Student: The target is a poly(A)+ RNA export protein, possibly just one domain of it: MDVAYPLLVVGTADRQVLVYDLNNPTAVFRTIASPLKWQTRVVSCFPTGKGFGMGSIEGRVAMQYVDEKEASNNFSFRCHRQDQGLSKNNTHIFPVNDISFHPVYGTFSTAGGDGVISFWDGDSKTRLKSLDAAGGPISCTAFNKNGSLFAYAVSYEWSKGHTGMTANHPNKIMLHQTKDEEVKRRPRK

The binder is a nanobody, starting from this sequence: QVQLVESGGGLAKPGGSLRLSCVATGTFYSINTMGWYRQAPGKDRELVAEITRGGRANYADSVKGRFTISRDDAKNAVYLQMSDLKSEDTAVYYCNIIDSPFLDLRDIDLDYWGQGTRVTVSS

The predicted pose of the binder on its target:
Amino acid sequence: MDVAYPLLVVGTADRQVLVYDLNNPTAVFRTIASPLKWQTRVVSCFPTGKGFGMGSIEGRVAMQYVDEKEASNNFSFRCHRQDQGLSKNNTHIFPVNDISFHPVYGTFSTAGGDGVISFWDGDSKTRLKSLDAAGGPISCTAFNKNGSLFAYAVSYEWSKGHTGMTANHPNKIMLHQTKDEEVKRRPRK
Amino acid sequence: QVQLVESGGGLAKPGGSLRLSCVATGTFYSINTMGWYRQAPGKDRELVAEITRGGRANYADSVKGRFTISRDDAKNAVYLQMSDLKSEDTAVYYCNIIDSPFLDLRDIDLDYWGQGTRVTVSS
């Protein structure tokens, strides 16, 4: 679930999203069938409270507005996929584990099981930047309050020991100082 | 605004045939891939068949030799000819389109889905 007052969104196991208006929290404001056709991994509210992003276990993201008058701005796309040459049967597909919105610009990050973080501009529908793969799945992300820092958690990969399997180190927390060119909106084409 | 409208689903007997159609309307950059997915009750959605702009088709193993995908770019349509239907083909079938902008390598490939059409195969 995620919250951006007055918006509360709850993803369900049956691929629905329950939308609440926290000014009237005792009733579901709307139930939306997920436009992503696979299990929902993450839901994340827009900073504006007008909508939310969703990520699936099958490398797909959808951006949804709550108001039907804004539905023409809804879109979805594929991400966190690794092609293995020209054959689609060799494409490795990774879950979208987290989505975080830049608190000032409203652009967003996606974090994948492939260890990649990408920054996107939803208005121009373009990729702004991808960080180098972190060497393990990304489990969660966050911007600080002004968006100058971006934190992400990397799952530890097994380290080699001399005997037996060793319990791996804790997940790493990585801090990335953002640059405006990585997270600022682009002009429309 | 893009809309995908499926048709041609329904009830069939084992060994029978159905032809699914999906027509895309709206503004597109360049439709790269068109395809059909299906979802049976209690199961995950699976790819059935897809076809690229160049005409290369890929099929799930479970349907090879029985189903044929084709596309008509003048109509922005994709078709699935289903033959020798089996009870395990019972599912909701969904049309999928990937619209690829031409202008910049950073452009997002847009993912569109139809509402689905039910196919039931029973005696």

Where do they meet?

Tutor: On a largely basic surface of strands and loops. The target's Arg60, Arg78, Lys125 and Arg127 lie alongside its aromatic Trp38, Phe75, Phe77 and Trp120. The nanobody's framework covers Trp38, while its CDR3 loop runs along the strands. Numbering is sequential along each chain, without an antibody scheme. All structures and binding outcomes here are computed estimates, and none has been measured.

Student: With the starting design as the template, what do R56W and L110D do?

Tutor: The design comes out behind in the prediction. The binder's Arg56, in CDR2, has no stable contact, while Leu110, in CDR3, rests against the target's Phe75 and Lys125. After the edits there is no reliable placement. Aspartate may suit that greasy contact poorly, but the tryptophan could also be responsible.

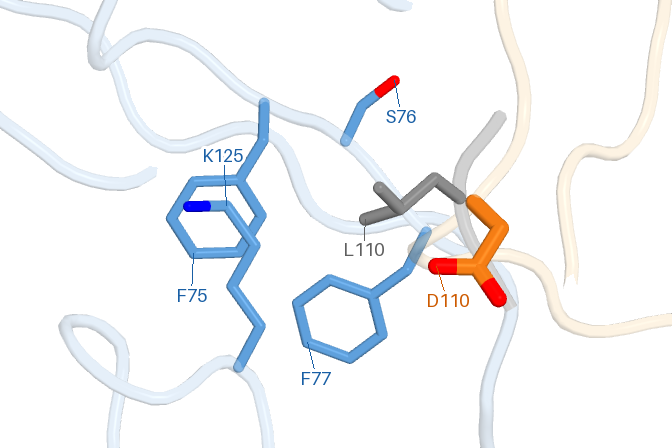
L110D laid onto the template's pose near Phe75 and Lys125, with the old side chain gray, the new one orange and target residues blue. Only one of the repeated predictions is pictured each time, with dashes for its possible hydrogen bonds; some don't hold up in repeat predictions, and the text doesn't count them.

Student: What about N32D with D111E?

Tutor: The prediction puts it about level, so the template stays. Position 32, in CDR1, makes no lasting contact either way. In CDR3, Glu111 keeps the aspartate's salt bridge to the target's Arg60 and its backbone hydrogen bonds with Ser76. The longer side chain also lies against both arginines, Arg60 and Arg78.

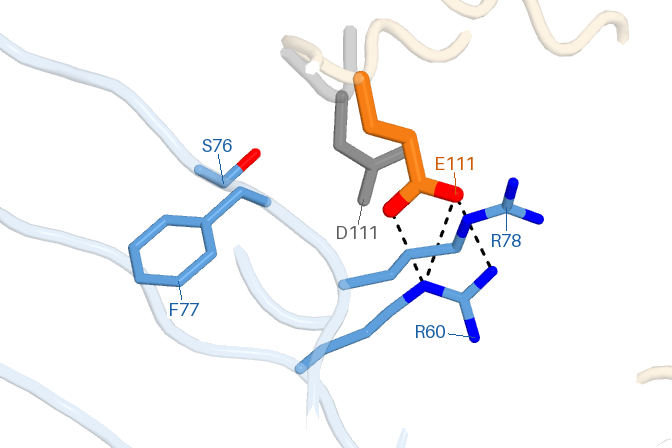
D111E beside the target's Arg60, Ser76 and Arg78.

Student: And D107P, in CDR3?

Tutor: It comes out ahead in the prediction and becomes the template. Asp107 forms a salt bridge with the target's Lys189, whereas proline has no persistent partner. However, the binder's Arg106 gains a hydrogen bond to the target's Leu128 backbone, and Asp109 pairs backbones with the target's Arg78. Proline restricts backbone rotation, so it may hold the loop in a useful shape.

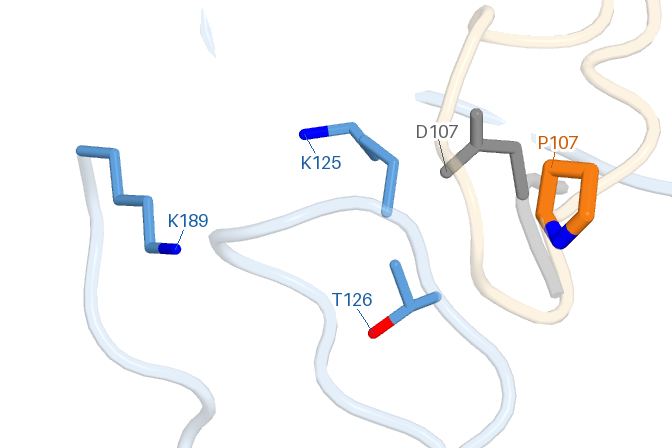
D107P with the target's Lys125, Thr126 and Lys189.

Student: How does N96G with L110F fare?

Tutor: Far behind in the prediction. In the template's CDR3, Asn96 grazes the target's Arg60 and Leu110 leans on its Lys125. The edited binder cannot be placed with confidence. Glycine might loosen the loop's base, or phenylalanine might be too bulky.

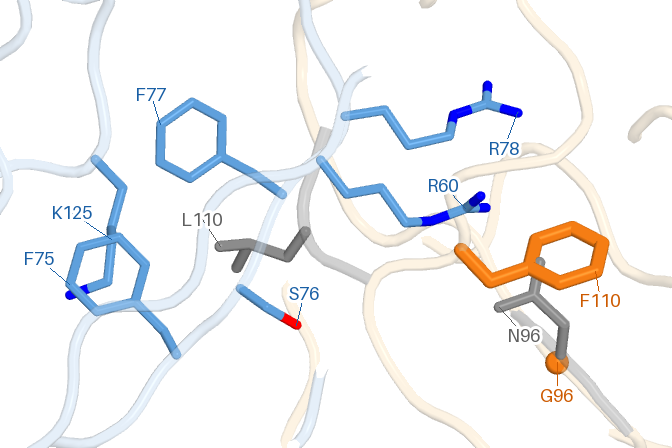
L110F and N96G laid onto the template's pose near the target's Arg60, Phe75 and Lys125.

Student: What if N58L is paired with L110E?

Tutor: That design lands far behind in the prediction, with no dependable pose. Leucine cannot make the side-chain hydrogen bond that CDR2's Asn58 could offer the target's Asn89. Glutamate replaces Leu110's nonpolar contact with the target's Lys125, and opposite charge evidently does not rescue the pair.

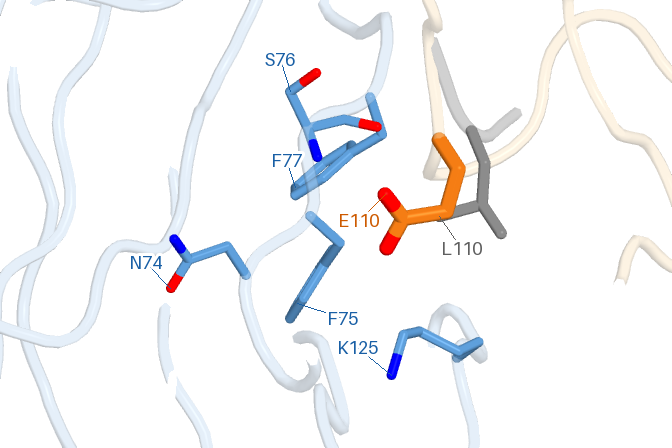
L110E laid onto the template's pose near the target's Phe75, Phe77 and Lys125.

Student: What does L103R do alone?

Tutor: It comes out roughly even in the prediction, and the template is unchanged. Leu103, in CDR3, has no steady partner here, and arginine only brushes the target's Lys189, which seems too little to matter.

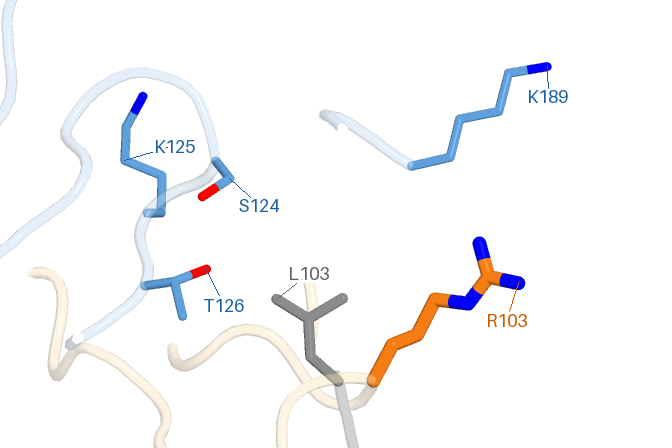
L103R near the target's Thr126 and Lys189.

Student: And I98T?

Tutor: The predicted result is a tie, so Ile98 stays. Both side chains at this CDR3 position sit against the target's Arg78. Elsewhere, the binder's Glu50 gains a salt bridge to Arg78, Asn58 settles against the target's Asn89, and Arg106 is no longer close to the target's like-charged Arg186. These shifts bring no net gain.

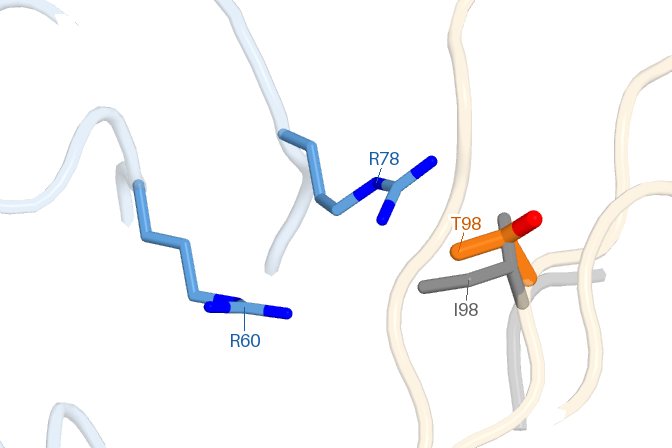
I98T beside the target's Arg60 and Arg78.

Student: How about P101R with D111E?

Tutor: This pair comes out ahead in the prediction, and both edits enter the template. Pro101, in CDR3, only skims the target's Lys125, while arginine hydrogen-bonds to the target's Ser124 backbone. Glu111 bridges to Arg78 as well as Arg60. The binder's Tyr37 gains hydrogen bonds to both arginines and Asn96 to Arg78, although Arg106 loses its backbone pairing with the target's Arg127. D111E made no difference alongside N32D, so the gain may need Arg101, but neither edit is isolated.

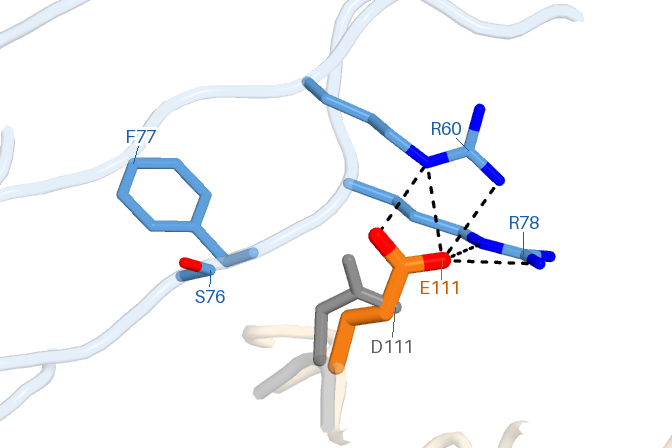
D111E with the target's Arg60, Ser76 and Arg78.

Student: What happens with I98L and I108T?

Tutor: The design falls far behind in the prediction. Leu98 still meets the target's Arg78. Ile108, in CDR3, nestles among the target's Phe77, Trp120 and Lys125, but threonine keeps only Trp120 of these and adds a hydrogen bond to the Arg127 backbone. Lost hydrophobic packing is a plausible cause, though I98L may contribute.

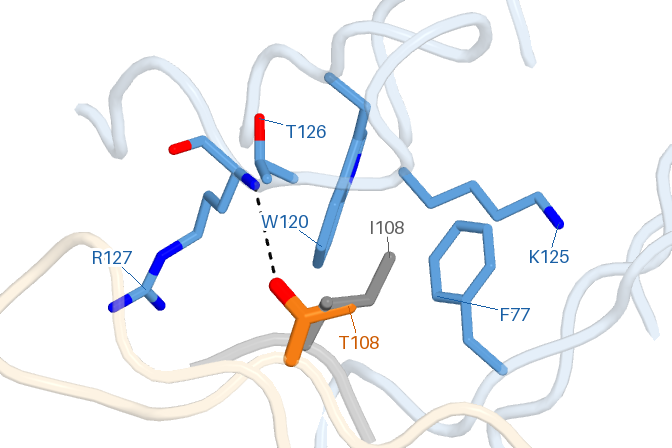
I108T among the target's Phe77, Trp120, Lys125 and Arg127.

Student: What about T33I, in CDR1?

Tutor: It comes out far behind in the prediction. Thr33 has no stable contact with the target, yet with isoleucine the binder finds no trustworthy position. The contacts do not explain this.

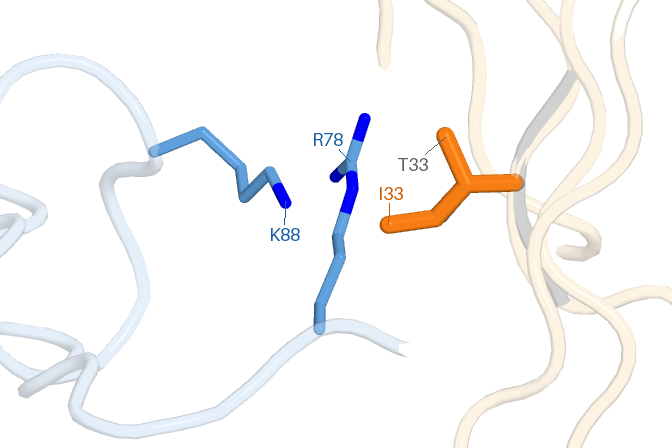
T33I laid onto the template's pose near the target's Arg78 and Lys88.

Student: And E50K together with I108T?

Tutor: The prediction leaves it far behind, and the pose is uncertain. Glu50, in CDR2, lies at the edge of the target's Arg78 and Lys88, so lysine would put positive charge near both. Threonine again shrinks the side chain that fits against the target's Phe77 and Trp120. Either edit could hurt.

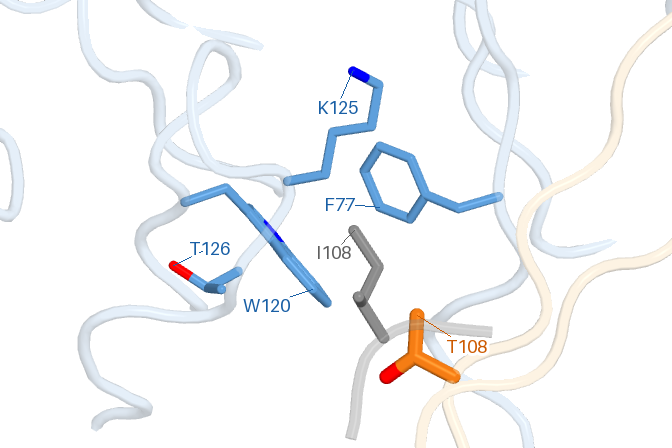
I108T near the target's Phe77, Trp120 and Lys125.

Student: How do R56S and L103I fare?

Tutor: They come out far behind in the prediction, without a convincing placement. The binder's Arg56 has no steady partner, but in this template Leu103 rests on the target's Thr126. Isoleucine branches closer to the backbone and might disturb that fit, though R56S cannot be ruled out.

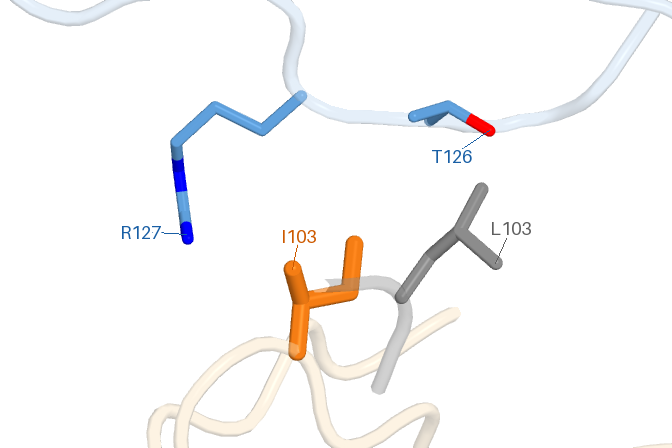
L103I beside the target's Thr126 and Arg127.

Student: What do R106Y and I108Q give?

Tutor: A design far behind in the prediction, with no reliable docking. Arg106, in CDR3, lies along the target's Arg127 and hydrogen-bonds to the Leu128 backbone. Tyrosine would remove a like charge near the target's Arg186, but may not preserve those contacts. Glutamine, meanwhile, brings a polar amide to the aromatic patch that Ile108 occupies.

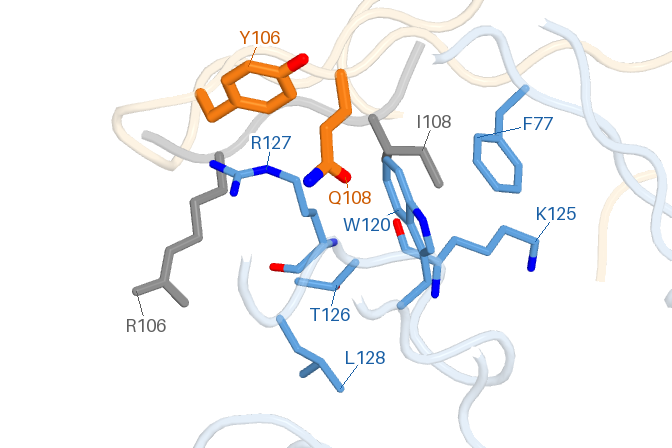
I108Q and R106Y with the target's Phe77, Trp120, Arg127 and Leu128.

Student: And I98R with L105V?

Tutor: That one comes out behind in the prediction. Arg98 still touches the target's Arg78, but now sets like charges together. The binder's Tyr37 loses its hydrogen bonds to Arg60 and Arg78, and Asn96 its bond to Arg78, although Asp109 gains a salt bridge there and Glu111 packs closer. Val105, in CDR3, loses leucine's light touch on the target's Arg127. Disruption around Arg78 seems the likelier cause.

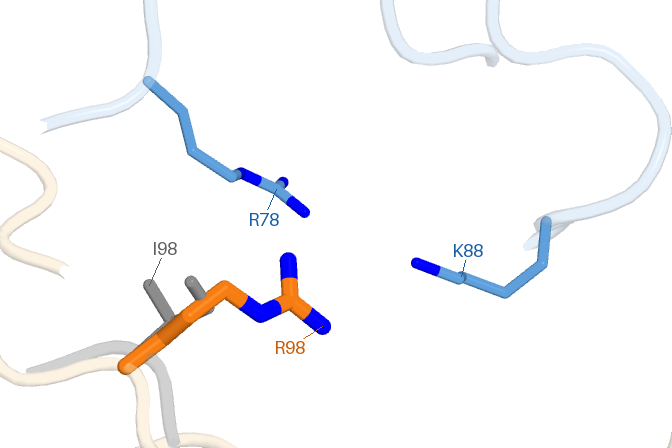
I98R near the target's Arg78 and Lys88.

Student: What does L103F do?

Tutor: It ends up far behind in the prediction. Leucine's contact with the target's Thr126 gives way to a binder that cannot be confidently positioned. This is a single edit, so it suggests that a rigid, bulky ring fits this part of the loop poorly.

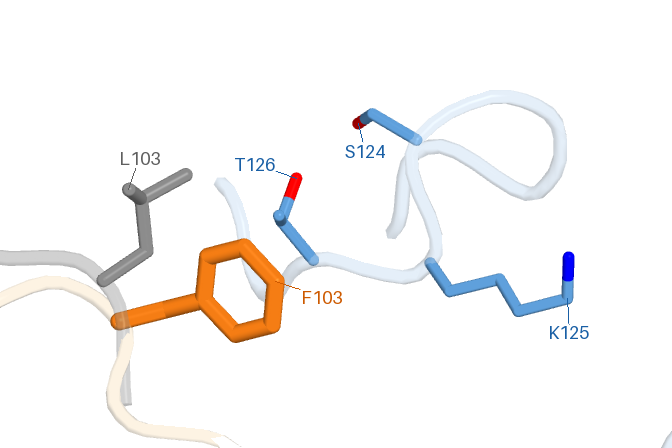
L103F near the target's Ser124, Lys125 and Thr126.

Student: How about I98V with L103R?

Tutor: The design comes out ahead in the prediction and is the new template. Val98 keeps the contact with the target's Arg78. Arg103 rests on the target's Thr126 as leucine does, but also hydrogen-bonds to it, lies against Lys189 and bonds to the Pro187 backbone. L103R alone made no difference on an earlier template, so any benefit may depend on Val98 or on the edits adopted since.

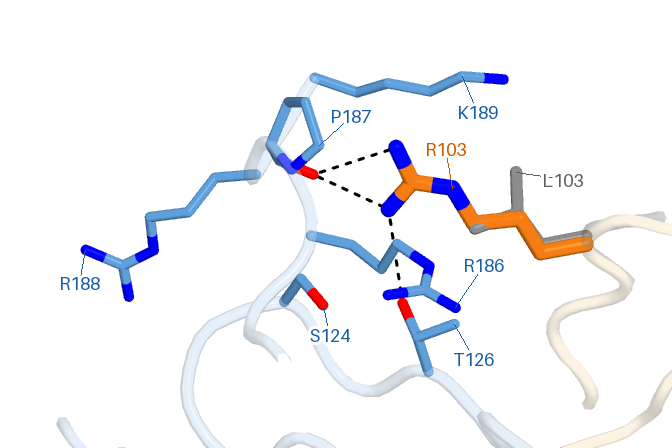
L103R with the target's Thr126, Pro187 and Lys189.

Student: And R103G with L110T?

Tutor: In the prediction it drops far behind. Glycine loses all of Arg103's contacts, and Thr110 only grazes the target's Ser76, Phe77 and Lys125, where leucine sits firmly against Lys125. The binder's Arg106 and Ile108 gain backbone pairing with the target's Arg127 and Lys125, and Ile108 meets Thr126, but this apparently cannot compensate.

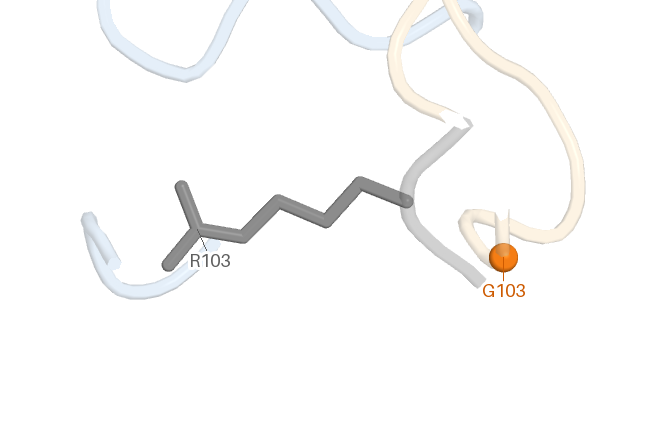
R103G, with the old binder laid onto the new pose and no target residue near enough to draw.

Student: What about D109I with E111W?

Tutor: It comes out far behind in the prediction, with no credible pose. The binder's Asp109 pairs backbones with the target's Arg78, and Glu111 forms salt bridges with Arg60 and Arg78. The edits replace these CDR3 acids with hydrophobic residues beside a positive patch, which probably undoes the charge match.

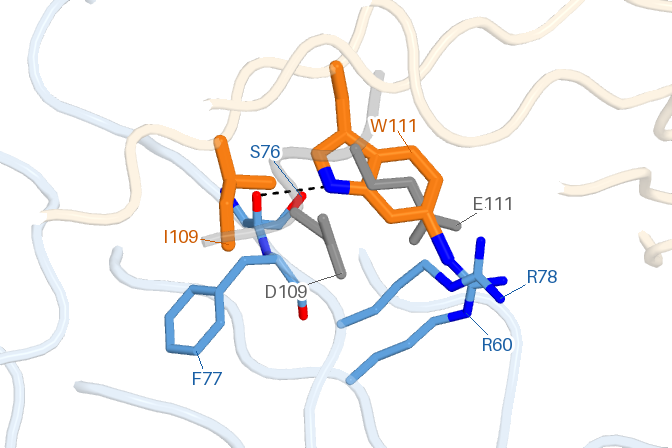
E111W and D109I near the target's Arg60, Ser76 and Arg78.

Student: Which design is best overall?

Tutor: The one carrying I98V, P101R, L103R, D107P and D111E. It comes out far ahead of the start in the prediction, with a confidently modelled interface: QVQLVESGGGLAKPGGSLRLSCVATGTFYSINTMGWYRQAPGKDRELVAEITRGGRANYADSVKGRFTISRDDAKNAVYLQMSDLKSEDTAVYYCNIVDSRFRDLRPIDLEYWGQGTRVTVSS

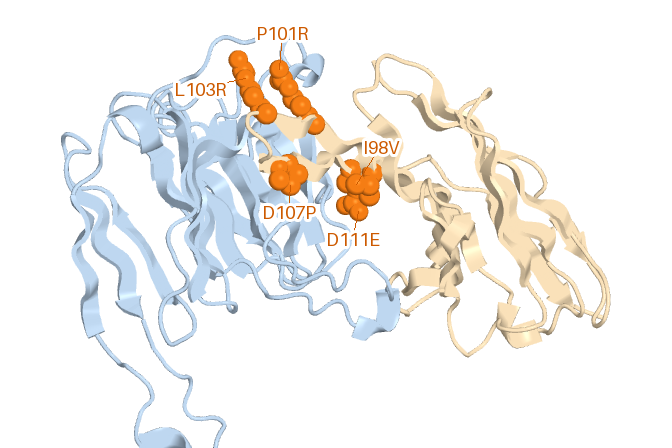
The final complex, with the target pale blue, the binder pale orange and the side chains that differ from the start as orange spheres.

Student: So what does this target want from a binder?

Tutor: The predictions favor a CDR3 that pairs backbones with the target's Ser76 and Arg78, with proline at binder position 107 probably shaping the loop. The target's Arg60 and Arg78 suit an acid at 111, hydrogen bonds from Tyr37 and Asn96, and a small uncharged side chain at 98.

They also favor Ile108 against the target's Phe77 and Trp120, and Leu110 against its Lys125. Every design replacing either falls behind, though always with a second edit. Despite the basic surface, arginines fit at 101, 103 and 106, where they reach the target's backbone. The framework's Tyr37, Arg45 and Trp113 cover the target's Trp38 in both the starting and final designs, but are never varied.

The predictions argue against phenylalanine at 103 and isoleucine at 33. More tentatively, they disfavor polar residues at 108 or 110, positive charge at 50 or 98 near the target's Arg78, and giving up the acids at 109 and 111.